An arginine on one strand of the target, a nuclear transport factor 2 family protein from Bacteroidota, met the starting minibinder through both a salt bridge and a backbone hydrogen bond. All structures and changes in binding described here were computed, and none was measured.

Target sequence: MKKLFTILFLSITTIALAQTDHEQIKTTINQVFDGMRKNDTTLIRQVLYPSCFLKSIIKDKNGEVKLQEDPISGWLKSVGTKREGVVLDERLTAYDIKIDGEMAIAWTPYEFYINDKFNHCGVDVFTLIKTDKGWKIAGIVDTRRKENCK

Starting binder, 94 residues: SEEYAEEFEAEVEFASLYEEEDAEYFGQQAQEAYELYQQALAEGNEELAEEYRRLYYSYLIYSLAVIAYYYYKDDEEALEEYVAIAAVLYEKAQ

Predicted structure:
């Protein structure tokens, strides 16, 4: 009984320590949007790799596709400032994650809501790196549209 | 004041996260907050009334910032006029 319980306890502990990278990456990504909802940049910074980039693929007024670069510090300042009567709620609707050792990418369709009102949708693409402190986001590229959100 | 101008310029920059039609949405939210303010006053709830009063001015500023961003972000003269309007709203919100 005690020897069997000891063996089982060690096995359970070993399994728990082997938490899948896939689950860890989901948790890492969700922490960004939990931080946005709370205006908590400490929570967001914990999962960003230094020099993380944020870029958006947009169409300009002439219909030409451009890559817009958004300084991460400006974005953090914006979402970290609590605005009375405003909740920024980006809801991820799926996760398609590919992992190669210490590198991962995630394709995450999303819907953005302000105060529970639909605003727009698109896809967030994450590039992640596994460090000794866990998975960190090295870059984000997004698209934005009002239609074809499914 | 210069502090109000800086504060409003930050709101205009933040308005890039909104859509053009959110100017109307925030205007509607301001109207709702004003009605709730009047109701809280009638009930003698001064704390709640002050909360809705602050929300009213906040929503007006957000609406103004969306308009400034989508129509006037490249028009320095118009932006100065919008800053002046915002300064009045910030002062009234005090």
């Amino acid at each position: 009984m005690k020897k069997l319980f000891t063996i089982l306890f060690l096995s359970i502990t070993t399994i728990a320590l082997a938490q899948t990278d896939h689950e860890q990456i989901k948790t890492t990504i969700n922490q960004v949007f939990d931080g946005m909802r709370k205006n908590d940049t400490t929570l967001i910074r914990q999962v960003l790799y230094p020099s993380c980039f944020l870029k958006s693929i947009i169409k300009d007024k002439n219909g030409e596709v451009k890559l817009q670069e958004d300084p991460i510090s400006g974005w953090l300042k914006s979402v970290g400032t609590k605005r009375e009567g405003v909740v920024l709620d980006e809801r991820l609707t799926a996760y398609d994650i590919k992992i190669d050792g210490e590198m991962a990418i995630a394709w995450t369709p999303y819907e953005f809501y302000i105060n529970d009102k639909f605003n727009h949708c698109g896809v967030d693409v994450f590039t992640l790196i596994k460090t000794d402190k866990g998975w960190k986001i090295a870059g984000i590229v997004d698209t934005r549209r009002k239609e074809n959100c499914k | 004041s210069e502090e109000y101008a800086e504060e409003f310029e930050a709101e205009v920059e933040f308005a890039s996260l909104y859509e053009e039609e959110d100017a109307e949405y925030f205007g509607q939210q301001a109207q709702e907050a004003y009605e709730l303010y009047q109701q809280a006053l009638a009930e003698g709830n001064e704390e709640l009334a002050e909360e809705y009063r602050r929300l009213y001015y906040s929503y007006l500023i957000y609406s103004l910032a969306v308009i400034a961003y989508y129509y006037y972000k490249d028009d320095e003269e118009a932006l100065e006029e919008y800053v002046a309007i915002a300064a009045v709203l910030y002062e009234k919100a005090q």

That arginine, R144, paired with binder E19 and the backbone of binder S16. Elsewhere, the binder's first and third helices lay against the target loop from R83 to V86.

## Candidate 1: S16K

Binder S16, in helix 1, reached target R144 through its backbone. With S16K, the predicted interaction benefited greatly. Lysine kept that hydrogen bond and added a salt bridge to target D70, probably because it had the length and charge that serine lacked. This candidate became the parent, the design on which further mutations were made.

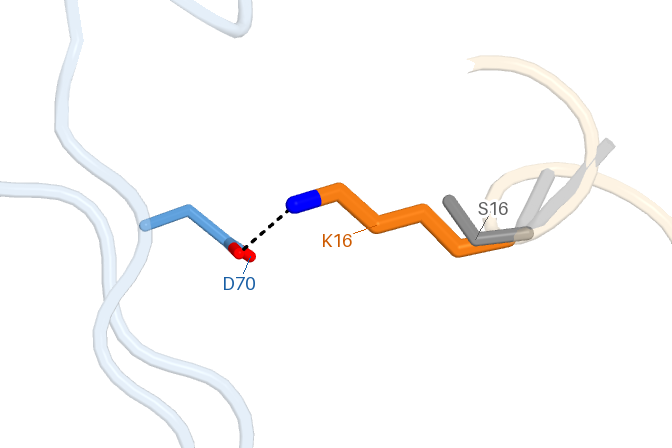
S16K beside target D70, with the old side chain gray, the new one orange and the target blue. Only one of the repeated predictions is pictured each time, with dashes for its possible hydrogen bonds; the text counts only contacts that most of the models share.

## Candidate 2: Y70F

Binder Y70, in helix 3, only grazed target R144. The short version for Y70F was likely no change in predicted binding. Phenylalanine made no lasting contact, suggesting that the hydroxyl had contributed little here. The parent was kept.

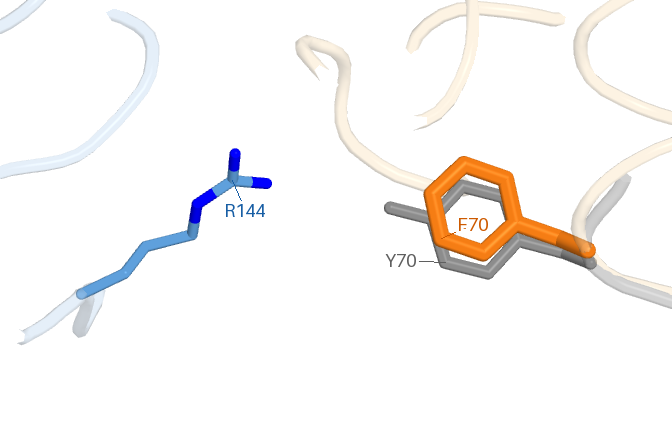
Y70F near target R144.

## Candidate 3: K16S/L17Q/E51K/A93L

Binder K16 engaged target D70 and R144, while its neighbor L17 brushed a largely hydrophobic target patch including V79, L88 and F112. Binder E51 skimmed target E84, and A93 had no steady partner. The four mutations left the modelled hold far looser, and the parent stayed.

The D70 bridge disappeared, Q17 left the patch, and binder Y18 and E19 lost their bonds to R144. Undoing S16K probably explained part of the drop, though the other mutations may have contributed.

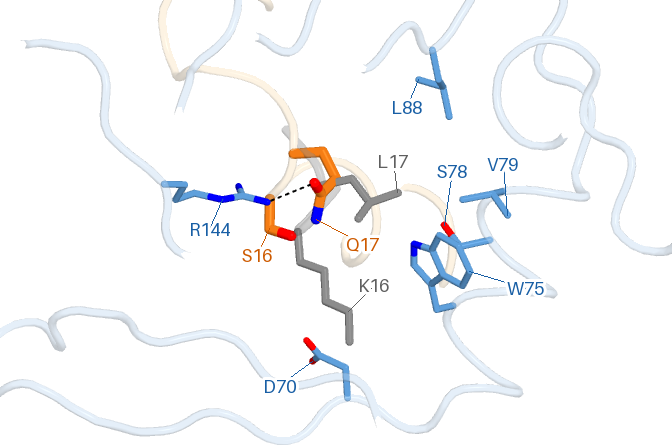
L17Q and K16S with target D70, W75, S78, V79, L88 and R144.

## Candidate 4: F26A

Binder F26, in helix 2, rested against target V86. For the complex, F26A was predicted to be a strongly affinity-reducing change. Alanine made no stable contact and the binder docked differently, so the ring may have braced the binder against the target loop. The mutation was dropped.

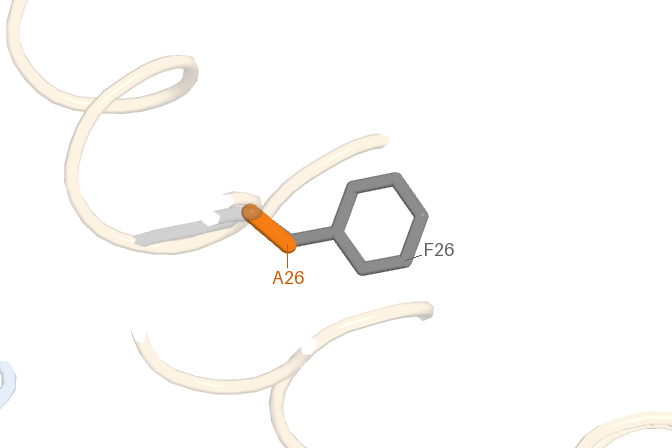
F26A, with the old binder laid onto the new pose.

## Candidate 5: F26I/R54K/Y62Q

Binder F26 and Y62 both touched target V86. Y62, in helix 3, also lay against target R83 and hydrogen-bonded to the backbone of E84, a residue that binder R54 just reached. With these mutations in place, the binder was expected to bind far worse, and none was kept.

Q62 retained only the hydrogen bond, I26 lost V86, and K54 remained marginal. The binder shifted, gaining loop contacts through F14 and S58 but losing bonds to target R144. The smaller side chains probably could not replace the broad aromatic surfaces.

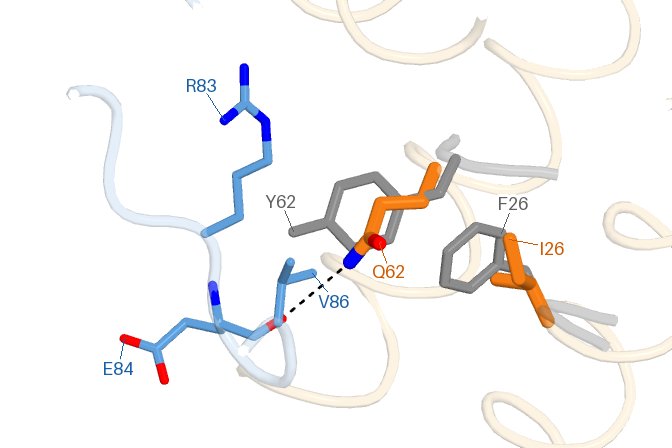
Y62Q and F26I with target R83, E84 and V86.

## Candidate 6: D22P

Binder D22, early in helix 2, hydrogen-bonded to target N119. D22P seemed to hurt predicted binding badly and was discarded. The variant could not be placed reliably on the target, leaving its contacts unknown. Proline has no polar side chain to offer N119 and may also have strained the local backbone.

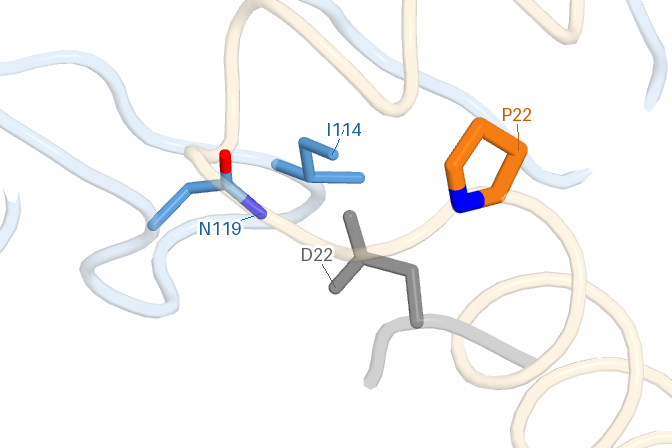
D22P laid onto the earlier design's pose, with target I114 and N119.

## Candidate 7: E9L/L17E/D22N/I67K

Binder L17 sat loosely on the hydrophobic patch and D22 bonded to target N119, while E9 and I67 had no regular partners. The computed interaction suffered, so the parent stood.

N22 preserved the N119 bond and E17 made a backbone hydrogen bond to target R144, but binder E11 stopped packing against target R83. A carboxylate may suit the patch poorly, although no mutation was isolated.

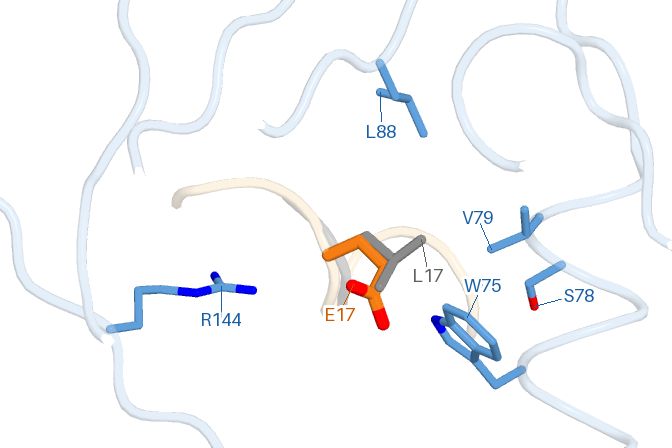
L17E with target W75, S78, V79, L88 and R144.

## Candidate 8: L55T

Binder L55, in helix 3, leaned on target E84. In short, L55T likely meant far worse binding by prediction, and it was not kept. Threonine hardly reached E84. Being shorter and branched near the backbone, it may have both thinned the packing and unsettled the helix.

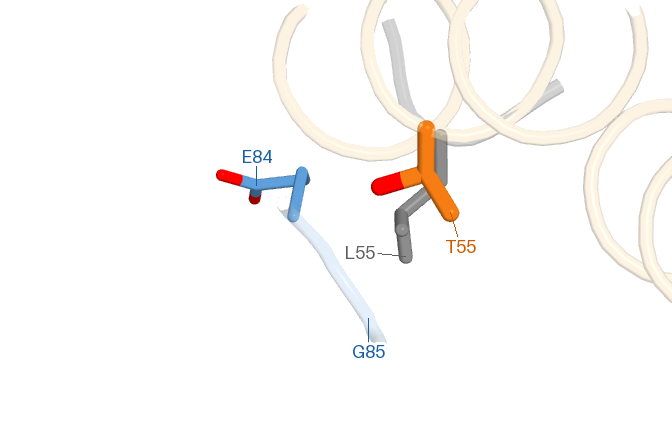
L55T with target E84 and G85.

## Candidate 9: D22T/Q28E/A78K

Of these binder residues, only D22 steadily touched the target, at N119. Q28 lay in helix 2 and A78 in helix 4. The effect on the binder's predicted hold was to tighten it, and all three mutations entered the parent.

T22 still bonded to N119, while E28 and K78 found no partners. Binder E19 gained packing and a backbone hydrogen bond with N119, and binder L17 gained a backbone bond to target R144. Threonine may have helped the adjoining loop settle, but the credit belongs to the set.

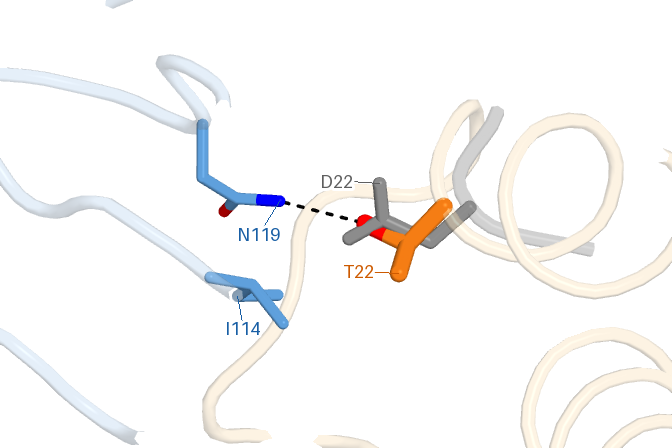
D22T with target I114 and N119.

## Candidate 10: E21D/Y25A/Y62Q/Y70F

Binder E21 paired with target K146, Y25 with N115 and K117, and Y62 with the R83 loop, while Y70 grazed R144. The combination was an affinity-reducing change in the prediction and was set aside.

D21 kept its salt bridge, but A25 and F70 had no steady contacts and Q62 touched only R83. Binder E19 lost bonds to target N119 and K146. New hydrophobic contacts from binder F14 and Y18 apparently did not compensate. Since Y70F alone had been neutral, the lost rings at 25 and 62 were likelier causes.

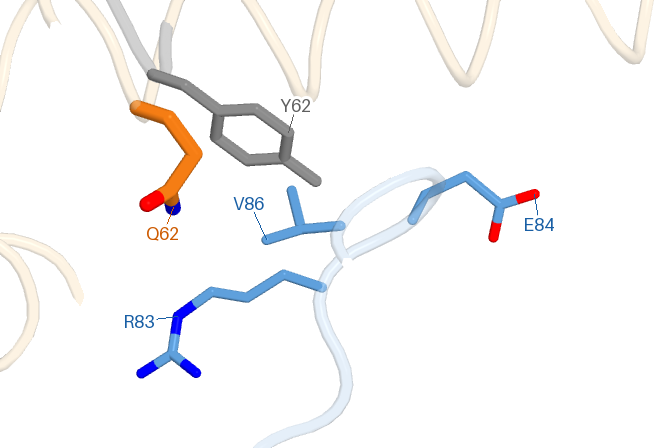
Y62Q with target R83, E84 and V86.

## Candidate 11: Y18W/Y25L/F26Y

Binder loop residue Y18 covered target I114 and made a backbone bond to R144. Binder Y25 met target N115 and K117, and F26 met V86. As modelled, the variant plausibly bound far worse, and the parent remained.

All three positions lost their contacts as the binder took another pose. The bulkier residues at 18 and 26 may not have fitted, and leucine lacks tyrosine's hydrogen-bonding hydroxyl.

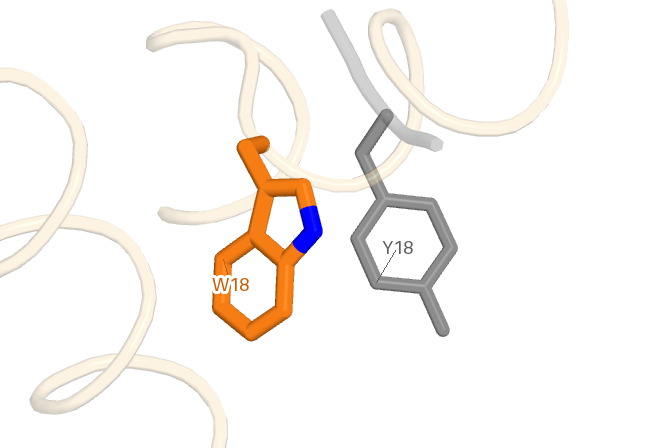
Y18W, with the old binder laid onto the new pose.

## Candidate 12: V83T

Binder V83, in helix 4, had no persistent contact with the target. V83T seemed neutral for predicted binding. Threonine made none either, consistent with a position outside the interface, and the parent was unchanged.

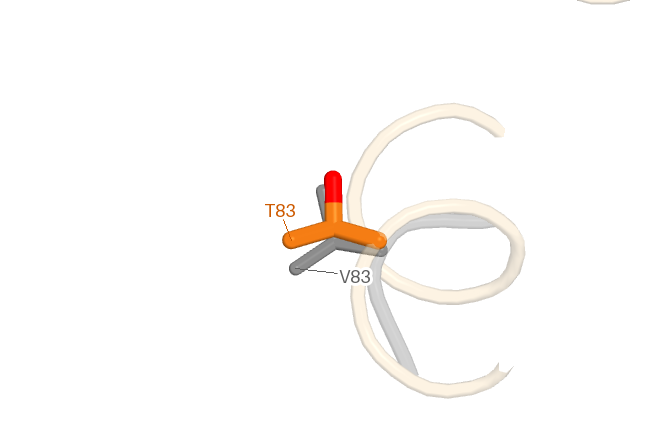
V83T, with no target residue close enough to draw.

## Candidate 13: Y18N/E19T/Y25W

Binder E19 formed salt bridges with target R144 and K146 and also contacted N119 and H120. Binder Y18 engaged target I114 and R144, and Y25 engaged N115 and K117. The predicted interaction suffered greatly, and the set was dropped.

N18 made only glancing contacts, T19 kept just H120, and W25 just K117. Binder L17 and Y62 also lost hydrogen bonds. Removing both ring and charge from the binder loop probably weakened its anchoring.

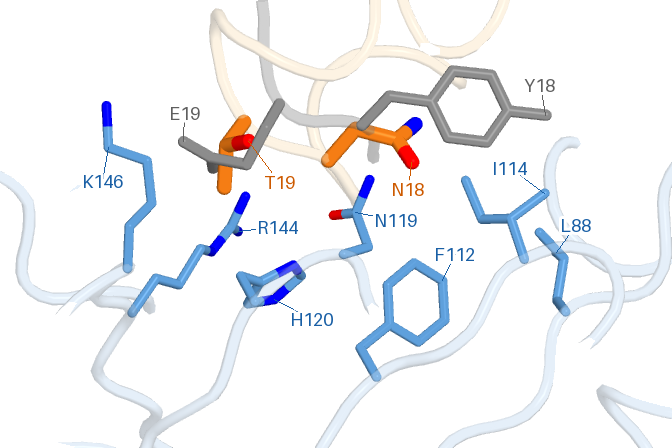
E19T and Y18N with target residues including I114, N119, H120, R144 and K146.

## Candidate 14: Y18I

This mutation changed only binder Y18, the partner of target I114 and R144. Put briefly, the prediction was far worse binding. Isoleucine held no steady contact and the binder sat differently, suggesting that hydrophobicity could not substitute for tyrosine's shape. The parent kept Y18.

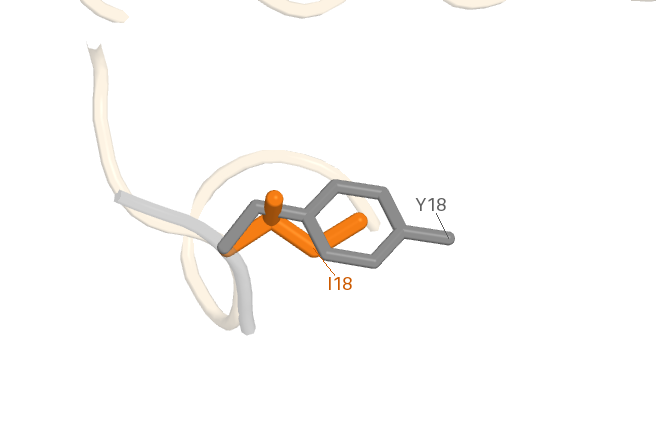
Y18I, with the old binder laid onto the new pose.

## Candidate 15: E9L/F14N/L17M/K78A

In helix 1, binder F14 lay against target S78, R83 and L88, and L17 made a backbone bond to R144. Binder E9 and K78 had no steady partners. The mutations tightened the computed hold, and all were carried forward.

N14 gave up L88 but kept S78 and R83, adding a hydrogen bond to the latter. M17 traded its backbone bond for packing against target V79, L88 and F112, while L9 and A78 stayed unengaged. Flexible methionine plausibly fitted the patch better, although its effect was not separated from the others.

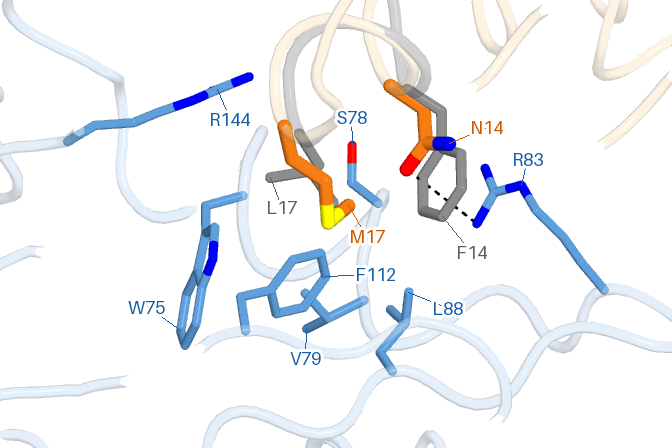
L17M and F14N with target residues including S78, V79, R83, L88 and F112.

## The resulting design

Candidate 15 was the best overall and was predicted to bind far better than the start, with a confidently modelled interface. It carried E9L/F14N/S16K/L17M/D22T/Q28E.

Final sequence: SEEYAEEFLAEVENAKMYEEETAEYFGEQAQEAYELYQQALAEGNEELAEEYRRLYYSYLIYSLAVIAYYYYKDDEEALEEYVAIAAVLYEKAQ

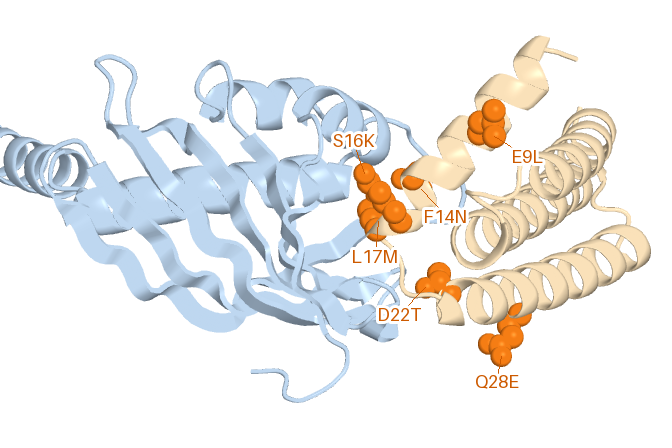
The final complex, with the target pale blue, the binder pale orange and side chains that differ from the start as orange spheres.

## What the target wants

The predictions favored lysine at binder position 16 to reach target D70, the only gain traced to a single mutation. They also favored keeping binder Y18 against target I114, F26 against V86 and L55 against E84. Evidence from combined mutations supported an acidic residue at 19 for target R144 and K146, tyrosines at 25 and 62, a flexible hydrophobic side chain at 17, and small hydrogen-bonding residues at 14 and 22.

The predictions argued against proline at 22, isoleucine at 18 and smaller side chains at 26 or 55. Less directly, they disfavored polar residues at 17 and the removal of the rings at 25 and 62.